Interviewer: The binder covers a mostly helical surface of aldoketomutase, where charged side chains lie among nonpolar ones.

The target sequence is: MAKIIHSMIRVHDLDRSLQFYKAALGLSPSHRLDFPDFSLVYLRNEENDFEIELTWNKGHEPAYTHGDGYGHVAVAVTGVEAERERMAALGIDPTVVREFKRGDELLARFFFIQDPDGYKIEVLERAGHYV

The starting minibinder, 84 residues long, is: GPPSARRALSEIERMALRALIEAAKDPEFAKEYGPGAAKYLLKLLQKRYGSGKSPEELIELARREETDEVMREAVELLARLLAQ

Predicted complex (target, then binder):
């Protein structure tokens, strides 16, 4: 039986990404591996066993492309409007809060942000399936 | 009568300002988030003191008239962010 333990993204500027994930999502380094040509940093908080793995290839100059099939990672928060306003105040430029419905049934309330490399993050109200 | 009363901050606005003030204690904050944070604070001051004023006019006005402690701290942060 497998346990999902992390998802990896490649970042252009490691320090910029570390600051973003701390400020936006309260994620901090749990582990770091430094090599001559690259570094790996694992981000989590006390709520999570699952980590975001940041891969920093030193000297990689072009911006990364994400392809047309990549989606996003998602996080659940309590108080999605307050979290949106907090992130806006920090200069993170969140989208408006939207509702996802099926008929009269509210399925989710959410907004999106992007990290410094353009990776989309869905931020959802902790409710229903999204806990 | 008394001078015009300023609208109270909403609870969401107060939470956002407290988070911003705390984040700004990091010396690297202004490099990445300073411009966006300044934009947010300017919009908030425009909402409280009227649109059509320059950032300098808004800061000067807020320094003279603002009584909310969190808002006073936010005004000084804005001044710092605009000065670099």
């Amino acid at each position: 039986m497998a346990k999902i333990i992390h998802s990896m993204i490649r970042v252009h500027d490691l320090d910029r990404s570390l600051q973003f994930y701390k400020a936006a999502l309260g994620l901090s380094p749990s582990h770091r591996l430094d090599f001559p040509d690259f570094s790996l940093v694992y981000l989590r908080n006390e709520e999570n066993d699952f980590e975001i793995e940041l891969t920093w290839n030193k000297g990689h100059e072009p911006a990364y492309t994400h392809g047309d099939g990549y989606g996003h990672v998602a996080v659940a928060v309590t108080g999605v409007e307050a979290e949106r306003e907090r992130m806006a105040a920090l200069g993170i430029d969140p989208t408006v809060v939207r509702e996802f419905k099926r008929g009269d049934e509210l399925l989710a309330r959410f907004f999106f942000i992007q990290d410094p490399d353009g990776y989309k993050i869905e931020v959802l109200e902790r409710a229903g399936h999204y806990v | 009568g008394p001078p015009s009363a300023r609208r109270a901050l909403s609870e969401i606005e107060r939470m956002a300002l407290r988070a911003l003030i705390e984040a700004a204690k990091d010396p690297e904050f202004a490099k990445e988030y300073g411009p966006g944070a300044a934009k947010y604070l300017l919009k908030l001051l425009q909402k409280r003191y009227g649109s059509g004023k320059s950032p300098e006019e808004l800061i000067e006005l807020a320094r003279r008239e603002e009584t909310d402690e969190v808002m006073r701290e936010a005004v000084e942060l804005l001044a710092r962010l605009l000065a670099q």

How do they meet?

Designer: The binder's first helix lies along target Ala82, Glu85, Arg86 and Ala89, and its second reaches from that patch to target Arg16, Gln19 and Phe20. All structures and binding outcomes here are computed, and none has been measured.

Interviewer: With the starting design as the baseline, what does asparagine in place of binder Tyr40 do?

Designer: Tyr40, on the second helix, hydrogen-bonds to target Glu85 and rests against it, Ala88 and Ala89. Computed binding goes down sharply. No reliable pose emerges, but this design may depend on the tyrosine's reach.

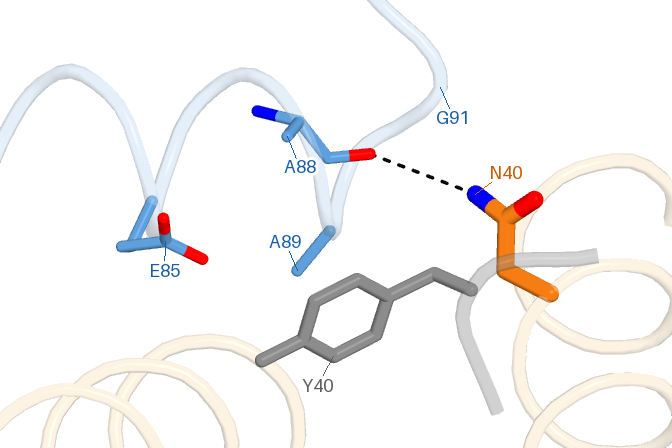
Asparagine (orange) in place of binder Tyr40 (gray), with target Glu85, Ala88 and Ala89 (blue). Dashes in these pictures mark polar contacts in a single prediction; only those that persist from model to model count as bonds in the text.

Interviewer: And glycine in place of binder Ala16?

Designer: This first-helix alanine sits against target Glu85. Computed binding goes down, and the placement becomes uncertain. Glycine may cost both a snug methyl contact and some helix stability.

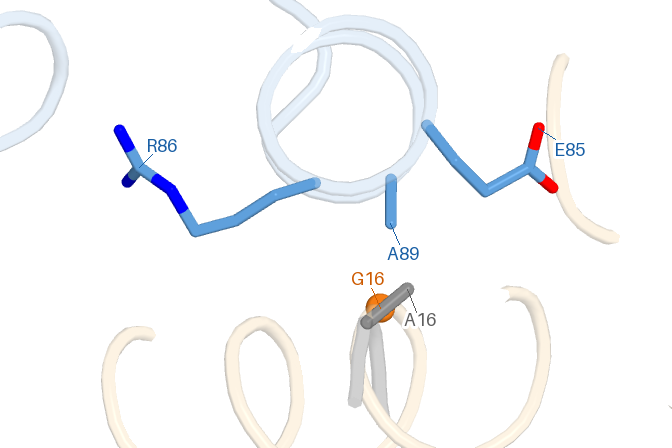
Glycine in place of binder Ala16, with target Glu85, Arg86 and Ala89.

Interviewer: What about serine in place of binder Ala19?

Designer: Ala19, a turn further along, touches target Arg86. The change lowers computed binding. Without a trustworthy pose, I can only suggest that a hydroxyl is costly to bury there.

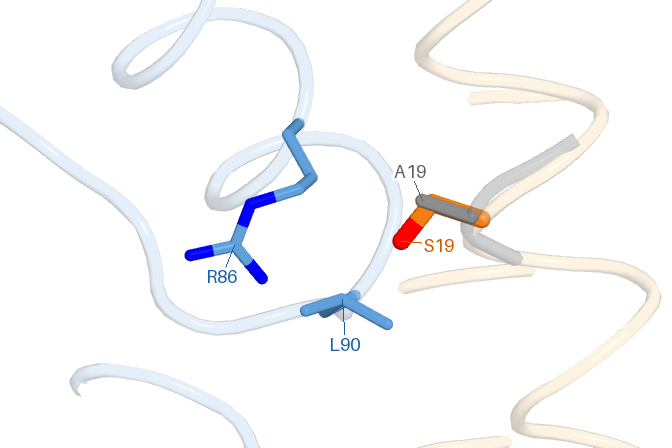
Serine in place of binder Ala19, with target Arg86 and Leu90.

Interviewer: How does phenylalanine in place of binder Tyr40 fare?

Designer: It keeps the ring that covers target Ala88 and Ala89 but lacks the hydroxyl that bonds to Glu85. Computed binding falls, though less than with asparagine. The pose is unresolved, but both ring and hydroxyl seem useful in this baseline.

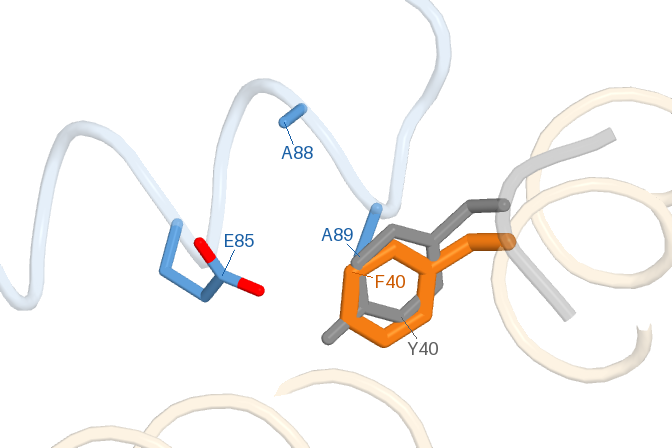
Phenylalanine in place of binder Tyr40, with target Glu85, Ala88 and Ala89.

Interviewer: And tyrosine in place of binder Ala16?

Designer: A large ring replaces the methyl against target Glu85. Computed binding drops steeply, with no dependable pose. Taken with glycine, this suggests a space about the size of alanine.

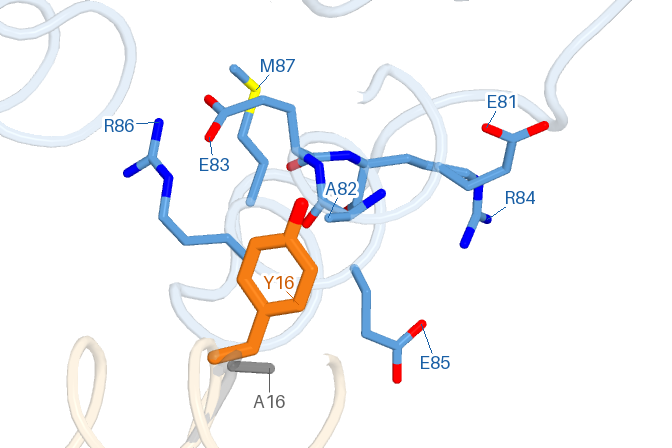
Tyrosine in place of binder Ala16, overlaid on the baseline pose, with target Ala82, Glu85 and Arg86.

Interviewer: What about tyrosine in place of binder Ala37?

Designer: Ala37, on the second helix, only grazes target Ala89 and Gly91. Computed binding goes down. The ring may crowd the target, although the complex is too uncertain to tell.

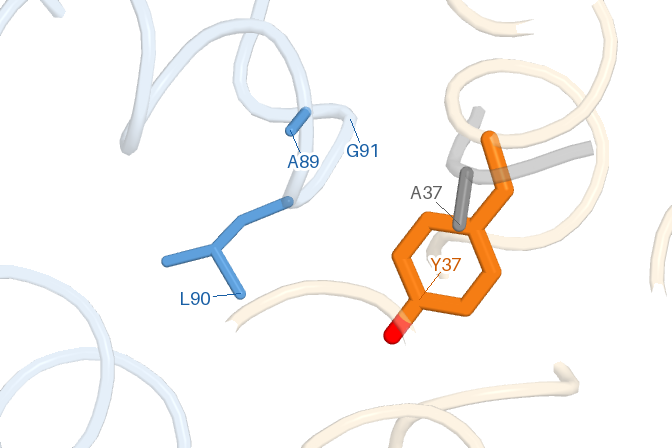
Tyrosine in place of binder Ala37, with target Ala89, Leu90 and Gly91.

Interviewer: What happens with valine in place of binder Glu28?

Designer: Glu28, early in the second helix, has no lasting target contact. Computed binding goes up sharply, and this variant becomes the baseline. Val28 lies against target Asp15 and Gln19. Binder Asp26 also meets that glutamine, while binder Tyr33 shifts its packing from target Gln19 and Leu90 to Phe20. Valine probably helps by adding nonpolar surface and removing a negative charge near target Asp15.

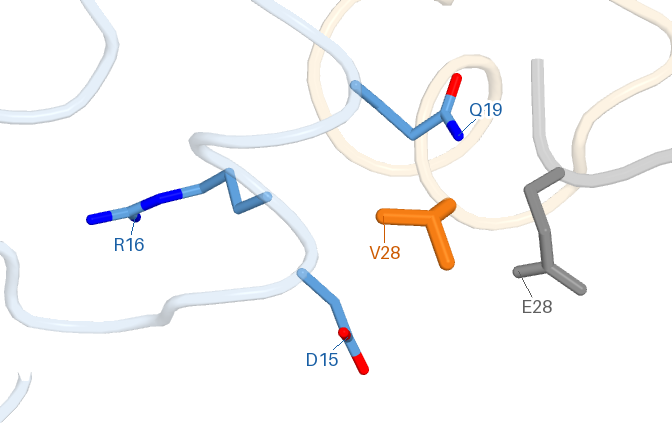
Valine in place of binder Glu28, with target Asp15, Arg16 and Gln19.

Interviewer: And arginine in place of binder Gln46?

Designer: Gln46 lies further along that helix, off the interface. Computed binding falls a long way. Arginine makes no steady contact either. Binder Asp26 loses target Gln19 and binder Val28 loses target Asp15, while binder Tyr33 regains target Leu90. The contacts do not explain how this remote change acts.

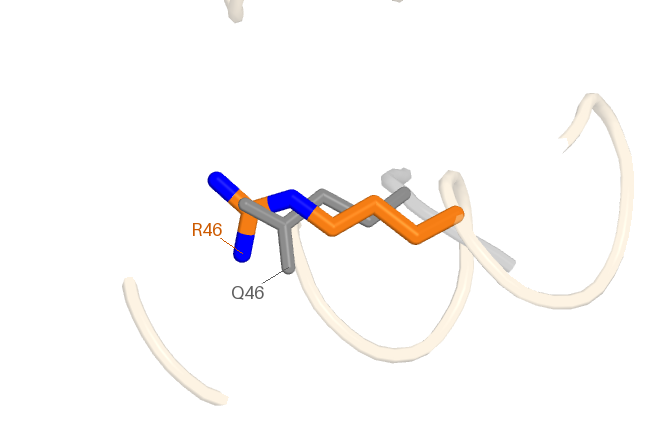
Arginine in place of binder Gln46, with no target residue near enough to draw.

Interviewer: What does arginine in place of binder Leu44 do?

Designer: This second-helix leucine has no regular partner on the target. Computed binding rises, so the change joins the baseline. Arg44 forms a salt bridge with target Glu85, and binder Glu13 no longer sits near that like charge. Either better charge balance or simply removing the leucine could be responsible.

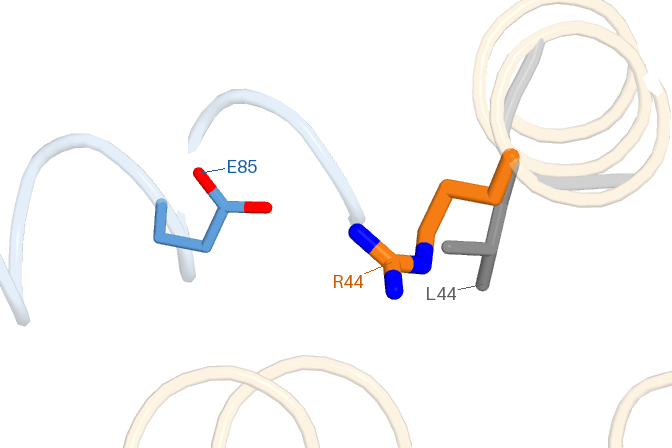
Arginine in place of binder Leu44, with target Glu85.

Interviewer: How about glutamine in place of binder Glu32?

Designer: Glu32, on the second helix, leans on target Arg16 and forms a salt bridge with it. Computed binding goes down heavily, leaving no convincing pose. Glutamine is similar in size but neutral, so the charge is probably what matters.

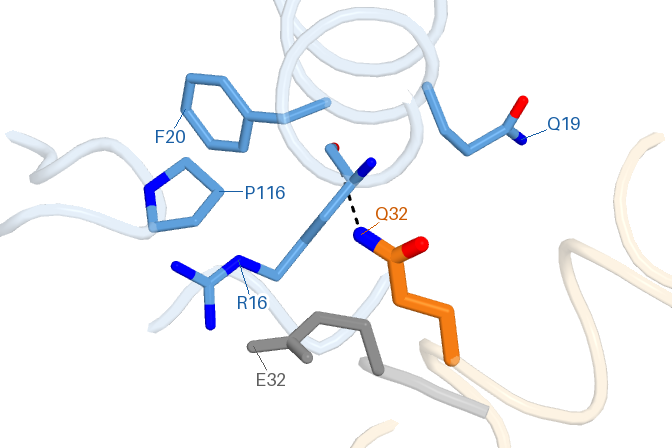
Glutamine in place of binder Glu32, with target Arg16, Gln19 and Phe20.

Interviewer: And arginine in place of binder Met15?

Designer: This first-helix methionine touches target Ala82 in the starting design but has no stable contact in the baseline. Computed binding goes up, and the change is kept. Arg15 makes a salt bridge with target Glu83, and binder Ala16 gains contact with target Arg86. The long, positive side chain likely helps by reaching an unused acidic partner.

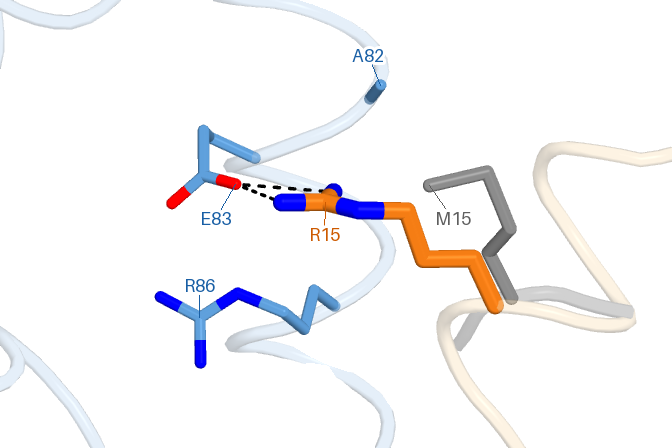
Arginine in place of binder Met15, with target Ala82, Glu83 and Arg86.

Interviewer: What about histidine in place of binder Tyr33?

Designer: From the second helix, Tyr33 nestles against target Phe20 and Ile92. Histidine brings computed binding down. It hydrogen-bonds to target Gln19 instead, while binder Asp26 loses its own bond to that residue. Binder Ala16 and Leu20 also lose target Arg86 and Leu90, respectively. A smaller, more polar ring probably covers this hydrophobic patch less well.

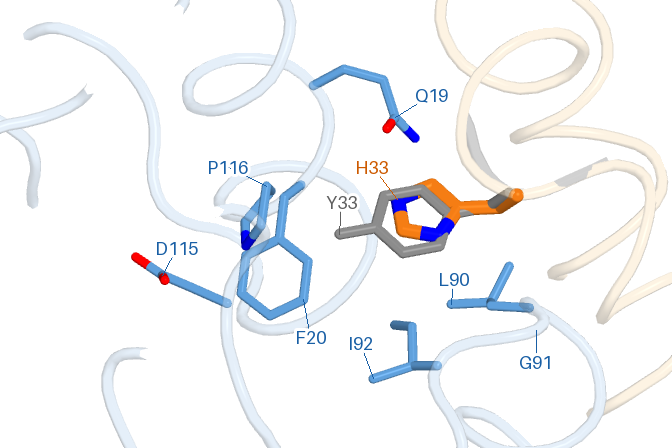
Histidine in place of binder Tyr33, with target Gln19, Phe20 and Ile92.

Interviewer: How does alanine in place of binder Arg44 fare?

Designer: Arg44 holds the salt bridge to target Glu85. Computed binding is about unchanged, and the baseline keeps arginine. Alanine has no lasting contact, so the bridge looks dispensable, and the earlier gain may owe more to losing leucine.

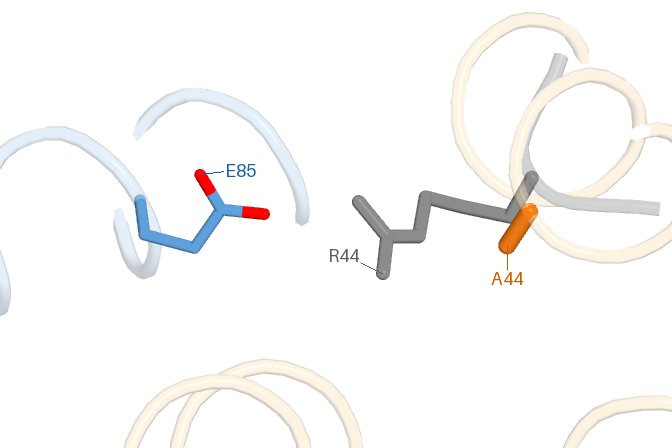
Alanine in place of binder Arg44, with target Glu85.

Interviewer: And alanine in place of binder Leu20?

Designer: Leu20, on the first helix, rests on target Ala89 and Leu90. Computed binding rises, making this variant the baseline. Ala20 retains only target Ala89, but binder Phe29 gains target Phe20, and binder Tyr33 gains target Gly91 and Pro116. The binder's Asp26 hydrogen bond and Arg44 salt bridge disappear. Trimming the side chain may let the aromatic rings settle closer.

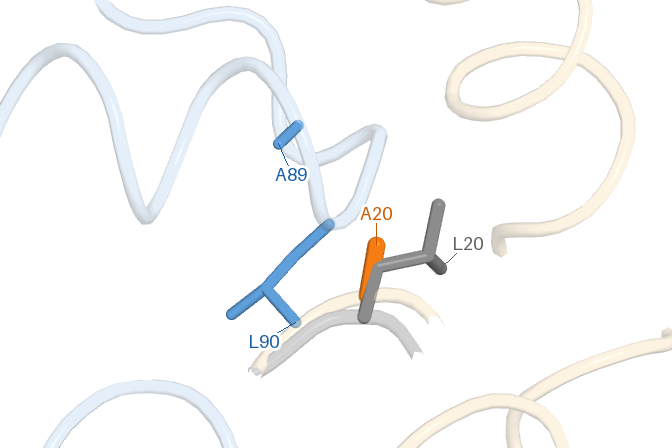
Alanine in place of binder Leu20, with target Ala89 and Leu90.

Interviewer: What does asparagine in place of binder Tyr40 do on this baseline?

Designer: Tyr40 still bonds to target Glu85 and covers Ala88 and Ala89. This time computed binding holds roughly level, and tyrosine stays. Asn40 touches both alanines, and binder Arg44 regains its bridge to target Glu85, though binder Glu13 also nears that acid. The bridge, or the improved interface elsewhere, may cushion a change that the starting design tolerates poorly.

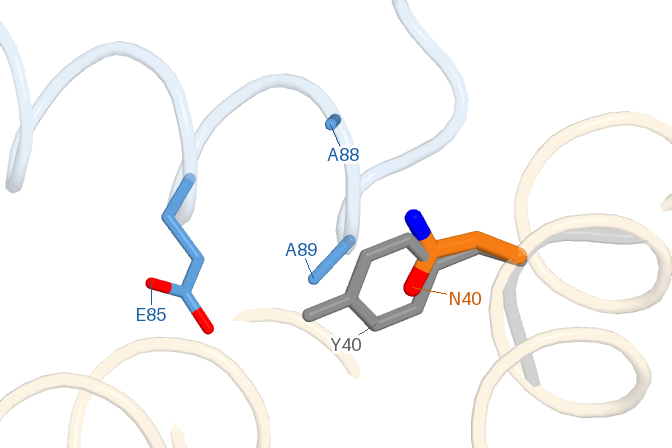
Asparagine in place of binder Tyr40, with target Glu85, Ala88 and Ala89.

Interviewer: And leucine in place of binder Ala19?

Designer: Ala19 still sits against target Arg86. Computed binding goes down sharply. Leucine touches the same arginine, and the binder's Asp26 hydrogen bond and Arg44 salt bridge return, so the contacts leave the drop unexplained. Alongside serine, it suggests little room beyond a methyl group.

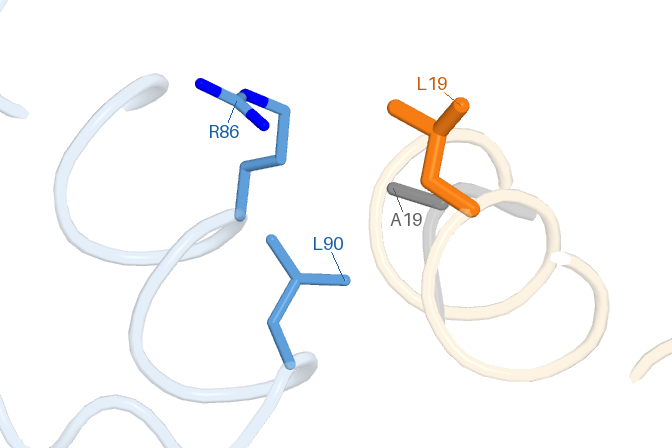
Leucine in place of binder Ala19, with target Arg86 and Leu90.

Interviewer: Which design comes out best overall?

Designer: The one with arginine in place of Met15, alanine in place of Leu20, valine in place of Glu28 and arginine in place of Leu44. Its computed binding is far above the start's, and its interface is confidently predicted.

Its sequence is: GPPSARRALSEIERRALRAAIEAAKDPVFAKEYGPGAAKYLLKRLQKRYGSGKSPEELIELARREETDEVMREAVELLARLLAQ

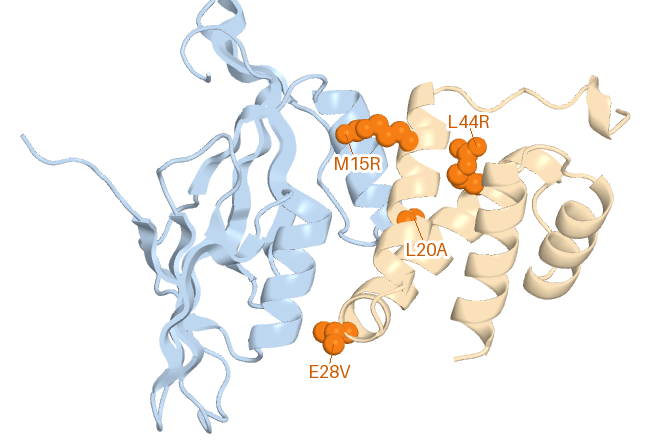
The final complex, with the target pale blue, the binder pale orange and the changed side chains as orange spheres.

Interviewer: So what does this target want from a binder?

Designer: On the binder's first helix, the predictions favor alanine at 16, 19 and 20, close against target Glu85, Arg86 and Ala89, plus arginine at 15 for target Glu83. On the second, they favor valine at 28 beside target Asp15, a negative charge at 32 for target Arg16, and a large aromatic at 33 over target Phe20 and Ile92. Binder Ile12 and Phe29 add nonpolar packing, though no variant tests them. Tyrosine at binder position 40 matters most in the starting design, and 44 accepts arginine or alanine.

In the binder, the predictions argue against bulk at 16, 19 or 37, glycine at 16, serine at 19, a neutral amide at 32, histidine at 33 and arginine at 46.